# Side-chain changes in a minibinder against universal stress protein F

The target was universal stress protein F: MYNTILVPIDVTEDALTQMLVPHVNAMQKMNNATVHFLAVTAPISNYLRYGGTILPSDFPDDQKQIEIILNELNEKIKLFSVPADKVQATATIGSVKDEILAMAEDIKADVILLGSRRPSMSTYLLGSNAASVVRYAKTSVFVVR

The starting minibinder was: ITEEQREELKKALEILDEMEEEYEDHKEISNLTFFAKTFAKNAIKKNSQTYYKIYQVMAKMLN

Here is the predicted structure of the unmutated complex.
């Protein structure tokens, strides 16, 4: 049933990533699934013209930002027990919800695994991006709490 | 980076985590928070003045 799993990762949220690990590992093992990890970032070039601030000489462009995020994603993937030949990793620029939905269609994902927002706020409210993915996805969506 | 900068970044990351939850639906704040966290974490991990300065740019935009 679950042969192609899409796992969006926020590379800045270690707690959310750790929540996903046992669920992804278990689901991957069930059918020796391919797991596609996706990190989405906004274009950093939107912030190059912020007035009144002298930018460092090596302030990243969008390509460098994608490289940084992909490197971070690859480090997070090491937390999972997914065989290397079953891992796919992508870093993209765009809207989080739109890129997740587009990737799910492109790879013909069977399921999208989402983390909920951190429970430290004594709530389990679904973040707006995750809510949009649940609302509009044509696949099953597994929300980890 | 200096130990003072490292401690500054650790404290900033706690605040940025709170901002991410509070301002989740604010596209601009969410993007700046994500970038500030990215470069703060990388400044610590890579012991990098370059990433620290980039973090400072992102953090200034949040004020």
């Amino acid at each position: 049933m679950y042969n192609t799993i899409l796992v969006p990762i926020d590379v800045t949220e270690d707690a959310l990533t750790q929540m996903l690990v046992p669920h992804v590992n278990a689901m991957q093992k069930m059918n020796n699934a391919t797991v596609h990890f996706l990190a989405v970032t906004a274009p950093i070039s939107n912030y190059l013209r912020y007035g009144g601030t002298i930018l460092p000489s090596d302030f990243p462009d969008d390509q460098k930002q994608i490289e940084i995020i992909l490197n971070e994603l690859n480090e997070k993937i090491k937390l999972f027990s997914v065989p290397a030949d079953k891992v796919q990793a992508t870093a993209t620029i765009g809207s989080v919800k739109d890129e997740i939905l587009a990737m799910a269609e492109d790879i013909k994902a069977d399921v999208i695994l989402l983390g909920s927002r951190r429970p430290s706020m004594s709530t389990y409210l679904l973040g707006s991006n995750a809510a949009s993915v649940v609302r509009y996805a044509k696949t099953s969506v597994f929300v980890v709490r | 980076i200096t130990e003072e900068q490292r401690e500054e970044l650790k404290k900033a990351l706690e605040i940025l985590d709170e901002m991410e939850e509070e301002y989740e639906d604010h596209k601009e704040i969410s993007n700046l928070t994500f970038f500030a966290k990215t470069f703060a974490k990388n400044a610590i991990k890579k012991n990098s003045q370059t990433y620290y300065k980039i973090y400072q740019v992102m953090a200034k935009m949040l004020n």

All structures and binding outcomes described here came from computation, and none was measured.

## Helix 1, helix 2 and the acidic patch around target Glu13

The first variant, Asp17Asn in binder helix 1, was predicted to stabilize the complex and became the current lead. Asp17 had formed a salt bridge with target Arg118, but it also lay close to the negative charge of target Glu13. The similarly sized, uncharged asparagine only grazed either residue. Relief of the repulsion may have outweighed the lost salt bridge in this background.

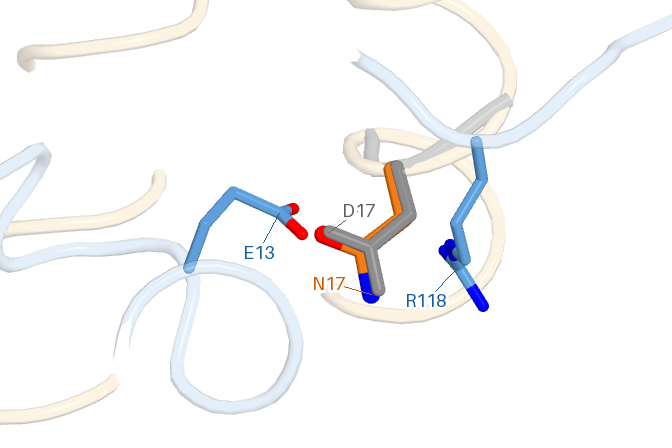
Asp17Asn near target Glu13 and Arg118, with the old side chain in gray, the new one in orange and target residues in blue. Only one of the repeated predictions is pictured each time, with dashes for its possible hydrogen bonds; the description keeps to bonds found in a majority of the models.

Lys41Leu, in binder helix 2, was predicted to be neutral and was not kept. The lysine had rested against target Thr12 and paired with target Asp14. Leucine preserved the Thr12 contact without the salt bridge, and binder Phe34 lost touch with target Val11. The charge pair apparently contributed little on balance, as is common where water competes for the charged groups.

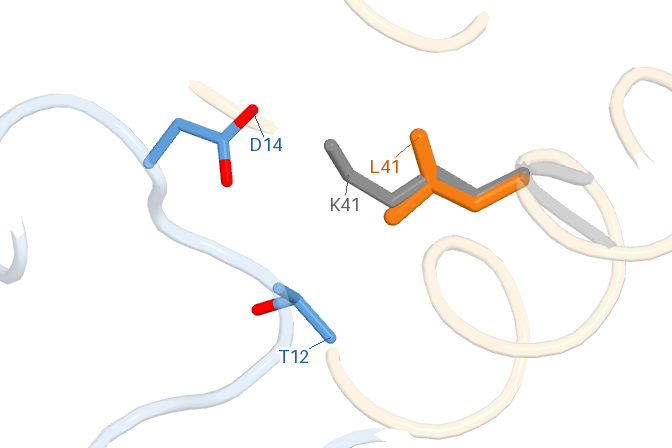
Lys41Leu beside target Thr12 and Asp14.

## The hydrophobic surface around target Ile44 and Phe59

The next variant combined Phe39Tyr in helix 2 with Met58Phe in helix 3, and the modelled interaction got stronger. Tyr39 retained the phenylalanine's contacts with target Ile44, Pro60 and Ile68, while its hydroxyl added a hydrogen bond to target Gln65. In the current lead, Met58 had leaned on target Phe59 alone, whereas Phe58 also reached target Ile44 and Tyr47. A broad, rigid ring plausibly covered this nonpolar surface better than a flexible chain, although the gain could not be assigned to either mutation separately. Both were carried forward.

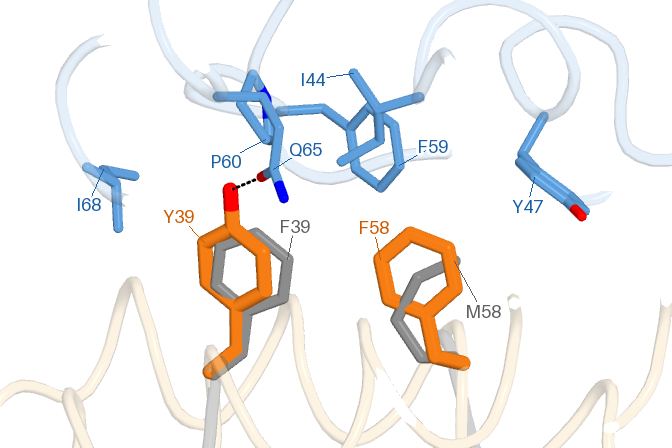
Phe39Tyr and Met58Phe among target Ile44, Tyr47, Phe59, Pro60, Gln65 and Ile68.

At the same helix 3 site, Phe58Tyr was strongly disfavored by the calculation. Phe58 had nestled among target Ile44, Tyr47 and Phe59, but the tyrosine variant could not be placed reliably on the target, leaving no new contacts to inspect. Since the only difference was a hydroxyl, a reasonable inference is that the site lacked room for it or a partner to satisfy it. Phenylalanine stayed.

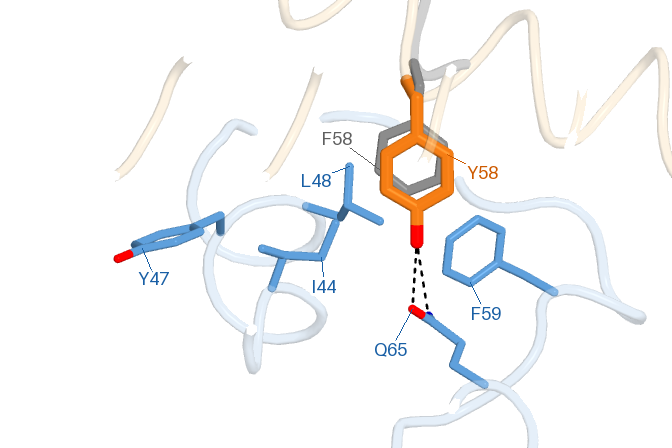
Phe58Tyr with target Ile44, Tyr47, Leu48, Phe59 and Gln65.

## The edges near target Glu13 and Tyr47

Asn17Asp restored the original helix 1 residue, with no appreciable change in predicted affinity. Asn17 had only brushed target Glu13, and aspartate brought a like charge back beside it, this time without a salt bridge to target Arg118. The contacts did not explain why this carried no penalty, and the earlier advantage of asparagine may have depended on the rest of the binder. The current lead kept Asn17.

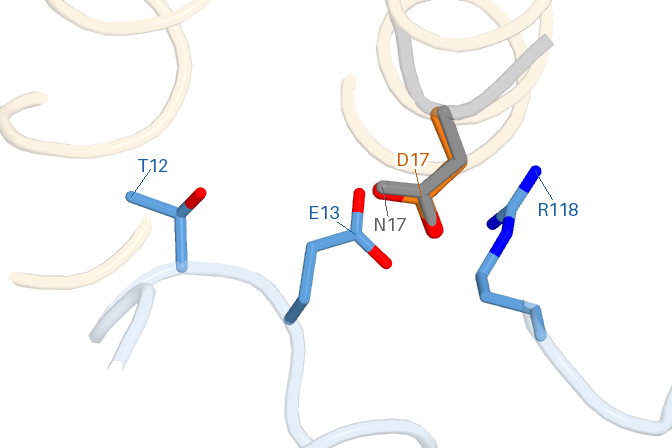
Asn17Asp near target Thr12, Glu13 and Arg118.

Glu28Trp, near the beginning of helix 2, left the modelled interaction about as strong as before and was set aside. Glutamate had both touched target Tyr47 and hydrogen-bonded to it, while tryptophan lay against it without the bond. Binder Phe58 and Met61 also lost their contacts with Tyr47, and binder Tyr39 lost target Ile44. Whatever the large ring offered may have been offset by looser packing nearby.

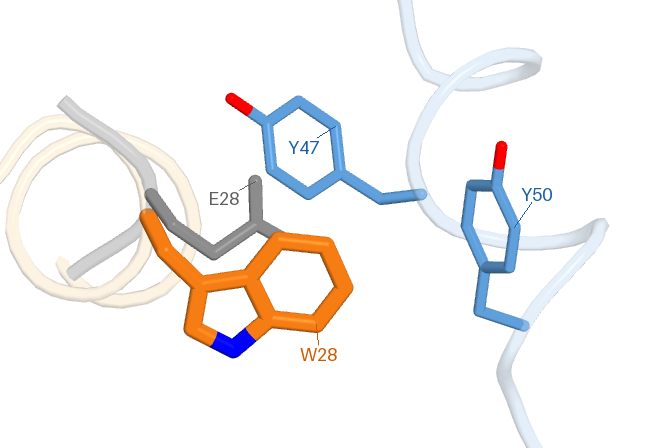
Glu28Trp beside target Tyr47 and Tyr50.

## The central face of helix 2

Phe35Gln was predicted to destabilize the complex severely and was dropped. Binder Phe35 had sat in the middle of the interface, surrounded by target Ala42, Ile44, Tyr47 and Gln65. Glutamine still touched Ile44 and formed hydrogen bonds to target Thr41 and Gln65, while binder Tyr39 traded its Ile44 contact for closer packing with Gln65. The new bonds probably could not pay for the lost aromatic surface, because a polar group must give up its bonds to water before making them in an interface.

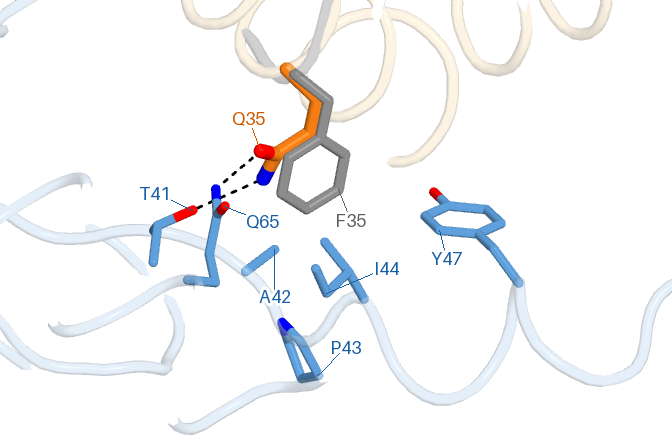
Phe35Gln among target Thr41, Ala42, Pro43, Ile44, Tyr47 and Gln65.

One residue earlier, Phe34Leu was expected to reduce affinity, so the current lead stood. The ring had spanned target Val11, Thr12, Thr41 and Ile69, but leucine reached only Thr12 and Thr41. Elsewhere, binder Glu21 gained a salt bridge with target Arg118, and binder Lys41 exchanged its packing against Thr12 for a hydrogen bond to that residue's backbone. Hydrophobicity alone seemed insufficient here, perhaps because a branched side chain fitted less well than a flat ring.

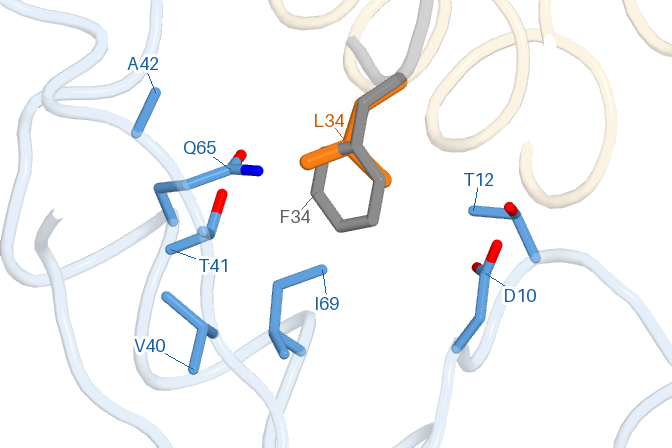
Phe34Leu with target Asp10, Thr12, Val40, Thr41, Ala42, Gln65 and Ile69.

Asn17Gly in helix 1 together with Tyr39Met in helix 2 was predicted to be highly deleterious. Asn17 had made little contact, whereas Tyr39 had lain against target Ile44, Pro60 and Ile68 and bonded to target Gln65. The variant gave no trustworthy bound structure and was discarded. Glycine tends to weaken helices, and methionine lacks both the ring and the hydroxyl, so either mutation could have been responsible.

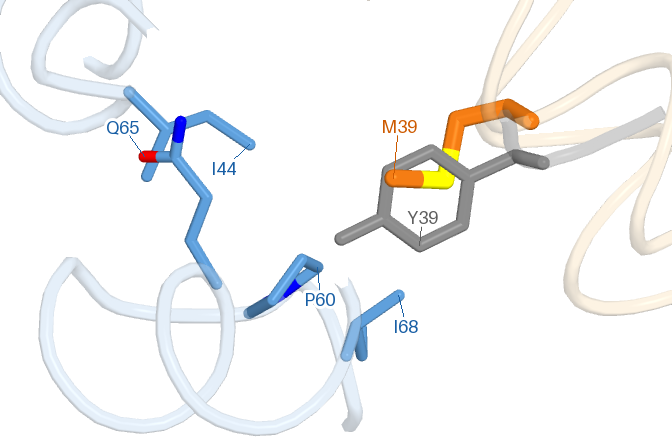
Tyr39Met beside target Ile44, Pro60, Gln65 and Ile68.

When Tyr39Met was paired with the adjacent Thr38Phe, the modelled interaction got much weaker, and neither was retained. Binder Thr38 had made only glancing contact with target Thr12, Ile68 and Ile69. Again no dependable binding arrangement emerged. A phenyl ring may have been too large for that gap, or the loss of Tyr39 may have dominated. Its presence in both pairs cast suspicion on Tyr39Met, but it was never tested alone.

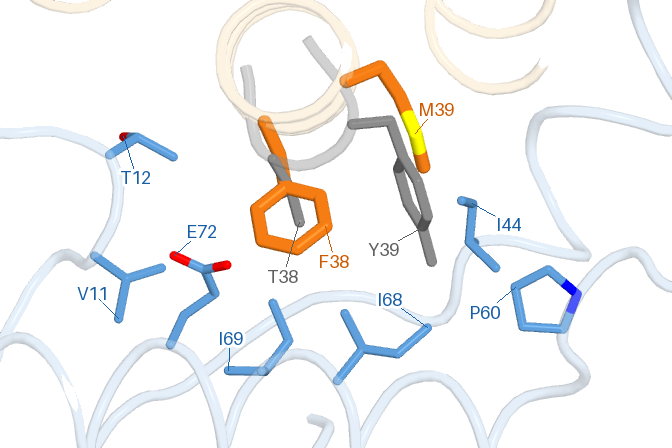
Thr38Phe and Tyr39Met with target Val11, Thr12, Ile44, Pro60, Ile68, Ile69 and Glu72.

## Polar contacts along helix 2 and the preceding loop

The calculation disfavored Lys37Arg in helix 2, and lysine was kept. Lys37 had lain along target Thr12, hydrogen-bonding to its side chain and backbone, and had formed a salt bridge with target Glu13. Arginine preserved all of this except the bond to the Thr12 side chain, while binder Lys41 gained a bond to the Thr12 backbone. With the charge unchanged, the difference was probably geometric: lysine's compact amino group may have suited the threonine hydroxyl better than a wide guanidinium.

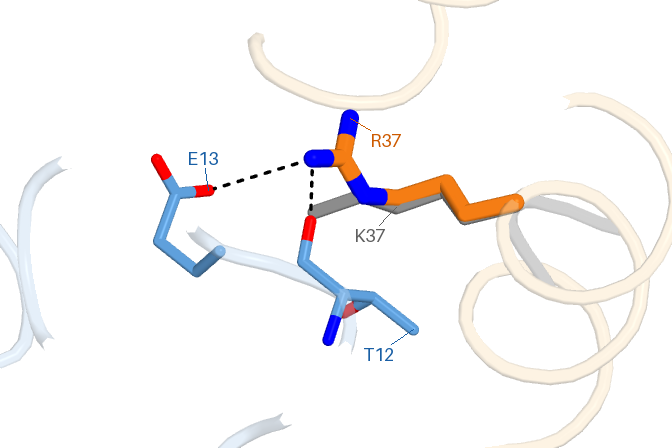
Lys37Arg beside target Thr12 and Glu13.

A variant carrying Glu24Trp in the loop after helix 1 and Asn31Arg in helix 2 was expected to reduce affinity sharply. Glu24 had fitted against target Gly127 and accepted a hydrogen bond from the backbone of target Ser128, and Asn31 had touched target Ala42. With both replaced, the binder's position was too uncertain to read contacts from. Each mutation put a bulky side chain opposite a very small target residue, so crowding at either site was plausible, as was a cost from losing the backbone bond. The pair was rejected.

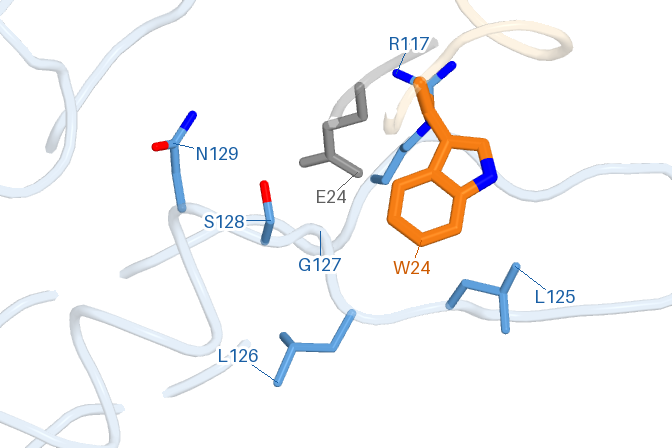
Glu24Trp near target Arg117 and the stretch from Leu125 to Asn129.

Asn42Leu, toward the end of helix 2, was predicted to be beneficial and joined the current lead. Asparagine had hydrogen-bonded to target Glu72, and leucine instead rested against that side chain. Binder Tyr39 lost contact with target Ile44, as did binder Tyr51 with target Ile68, so the contacts alone did not account for the gain. Leucine favors helices more than asparagine does and can cover the nonpolar stem of a glutamate, either of which may have helped.

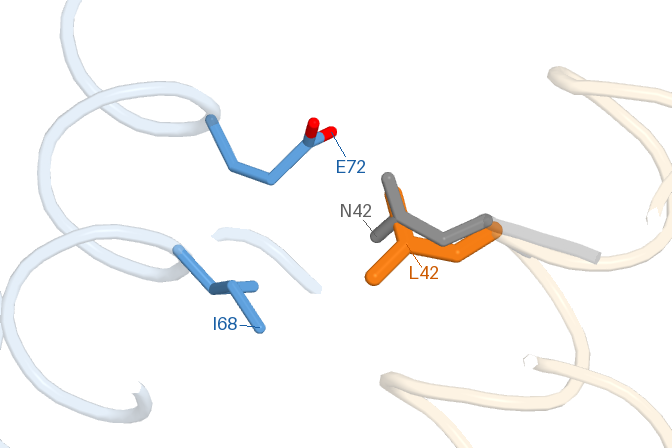
Asn42Leu beside target Ile68 and Glu72.

With Lys37Gln, the modelled interaction got weaker, and the mutation was not adopted. Glutamine still touched target Thr12 but lost the hydrogen bond to it and the salt bridge with target Glu13. Binder Glu20 also came into contact with Glu13. Both arginine and glutamine thus gave up the bond to the Thr12 side chain, suggesting that lysine's value lay in supplying this bond along with a positive charge.

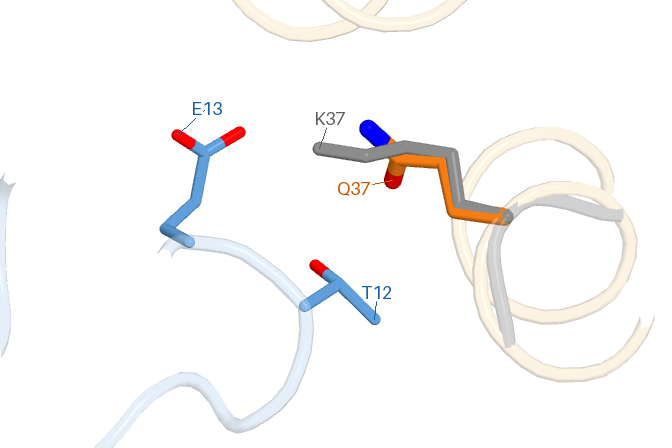
Lys37Gln with target Thr12 and Glu13.

## The surface around target Tyr47 and Gln65

Tyr39Phe in helix 2 with Met61Ala in helix 3 was neither favored nor disfavored by the calculation, leaving the current lead unchanged. Phe39 gave up the hydrogen bond to target Gln65, kept target Ile68 and picked up target Ile44 and Pro60. Met61 had touched target Tyr47 and Tyr50, while alanine reached only Tyr50.

The surroundings shifted too. Binder Glu28 swapped its bond to Tyr47 for a salt bridge with target Arg49, binder Leu32 and Val57 met Tyr50, and helix 3 lost contacts with target Leu55 and Phe59. Neither the hydroxyl nor the methionine appeared essential, though opposing effects could have cancelled.

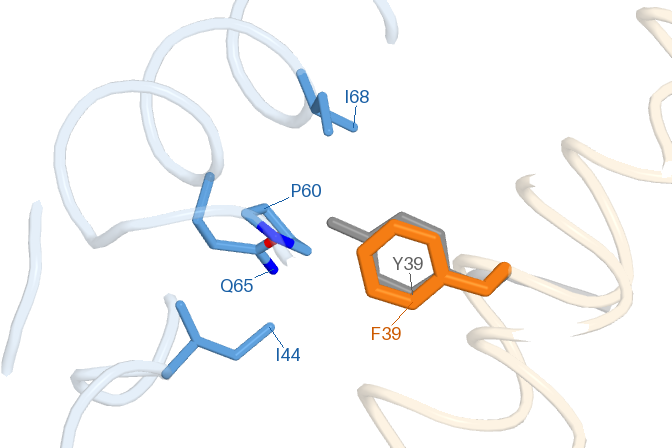
Tyr39Phe among target Ile44, Pro60, Gln65 and Ile68.

Glu18Ala in helix 1 plus Glu28Arg in helix 2 was expected to enhance affinity, and both entered the current lead. Position 18 had no consistent contact with the target before or after. At position 28, a hydrogen bond to target Tyr47 gave way to arginine lying against that residue, while binder Met61 lost target Tyr47 and Tyr50. Arginine pairs well with aromatic rings, alanine supports helices, and both mutations made the binder less negative opposite a site rich in acidic residues. The variant did not separate these possible causes.

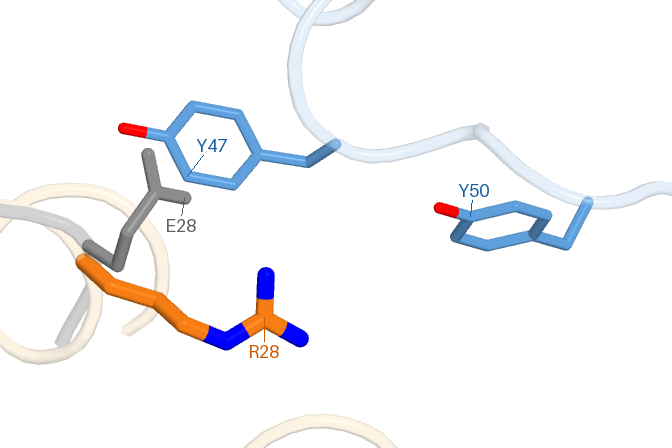
Glu28Arg beside target Tyr47 and Tyr50.

## From target Asp10 across to Tyr47

Glu20Ala in helix 1 was predicted to stabilize the complex and was carried forward. Glu20 had held its negative charge close to target Asp10 and Glu13. Alanine removed that charge, and its backbone formed a hydrogen bond with target Arg118. Binder Phe34 also gained contact with Asp10. The likely explanation is that trimming a repelled side chain let the binder settle more comfortably against the acidic loop.

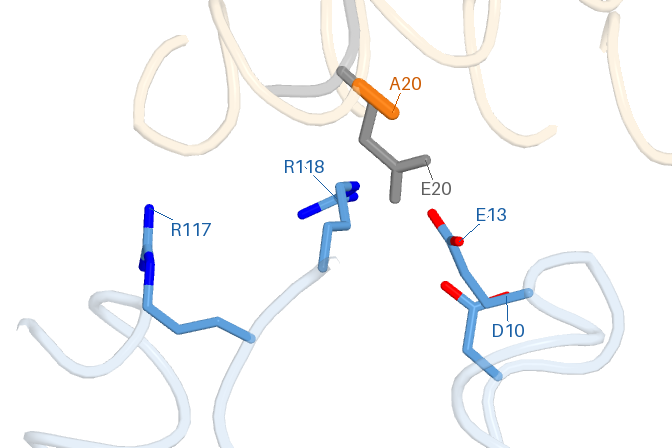
Glu20Ala near target Asp10, Glu13, Arg117 and Arg118.

Phe34His in helix 2 was predicted to be neutral, so phenylalanine remained. Phe34 had contacted target Asp10, Thr12, Thr41 and Ile69. Histidine kept only Thr41 but added a hydrogen bond to it, and binder Glu24 gained one to target Asn129. Set beside the leucine result, this suggested that a smaller residue could serve here if it was flat or offered a polar bond in exchange for the lost packing.

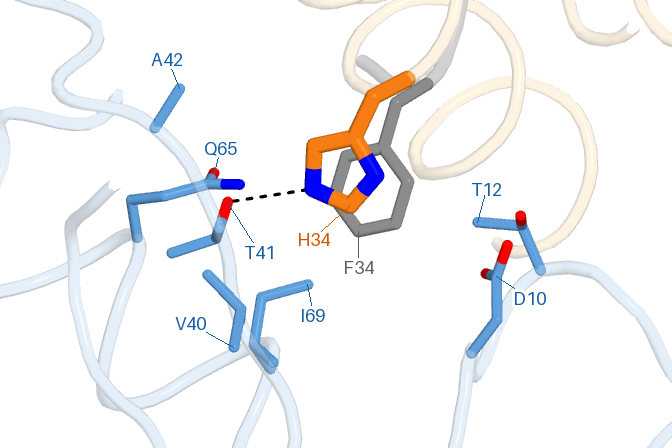
Phe34His with target Asp10, Thr12, Val40, Thr41, Ala42, Gln65 and Ile69.

Lys27Ser and Leu32Val, both early in helix 2, were together predicted to be deleterious and were not kept. Position 27 only skimmed target Tyr47 with either side chain, and valine touched Tyr47 as leucine had, so the contacts offered no clear explanation. Serine and valine are both shorter and poorer helix formers than the residues they replaced, and either could have loosened this end of the helix.

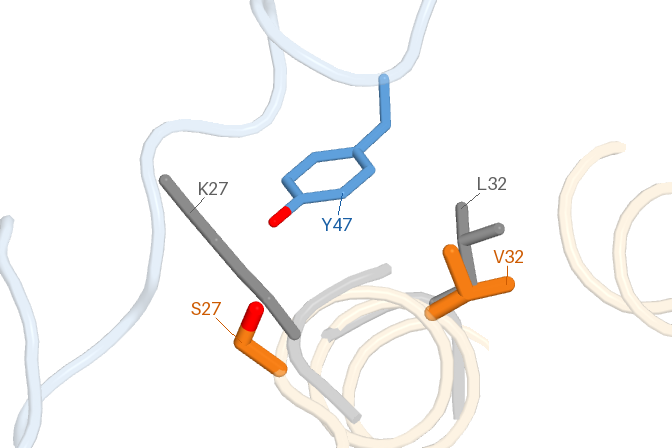
Leu32Val and Lys27Ser beside target Tyr47.

## The whole interface

The best design carried Asp17Asn, Glu18Ala, Glu20Ala, Glu28Arg, Phe39Tyr, Asn42Leu and Met58Phe. The calculation favored it over the start by a wide margin, and its interface was predicted with confidence.

Its sequence was: ITEEQREELKKALEILNAMAEEYEDHKRISNLTFFAKTYAKLAIKKNSQTYYKIYQVFAKMLN

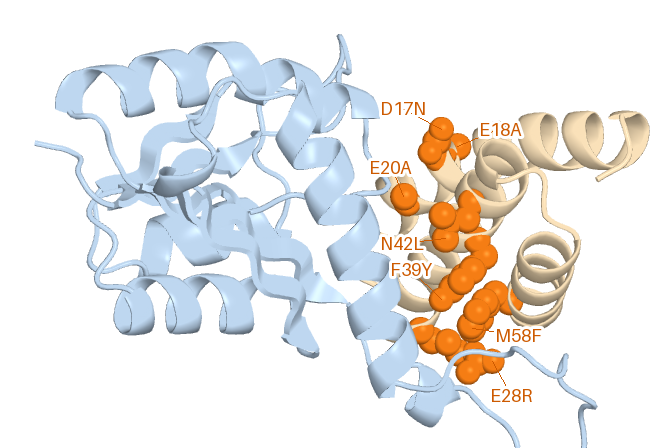
The final complex, with the target in pale blue, the binder in pale orange and side chains that differ from the start as orange spheres.

The predictions favored a binder with an aromatic core: Phe35 against target Ala42, Ile44 and Tyr47, and Phe58 against target Ile44 and Phe59. Rings were also preferred at binder position 39, as tyrosine or phenylalanine over target Pro60 and Ile68, and at position 34, as phenylalanine or histidine beside target Thr41.

Around that core, they favored lysine at 37 for target Thr12 and Glu13, leucine at 42 against target Glu72, and a small uncharged residue at 20 facing the acidic loop. Arginine at 28 beside target Tyr47 was favored in combination with alanine at 18, while the salt bridge from binder Lys41 appeared dispensable.

The clearest things to avoid, according to the calculation, were glutamine at 35 and an added hydroxyl at 58, followed by leucine at 34, arginine or glutamine at 37, and glutamate at 20. Paired mutations also argued for caution with methionine at 39, glycine at 17, bulky residues at 24, 31 and 38, and shorter side chains at 27 and 32, although their individual costs remained unresolved.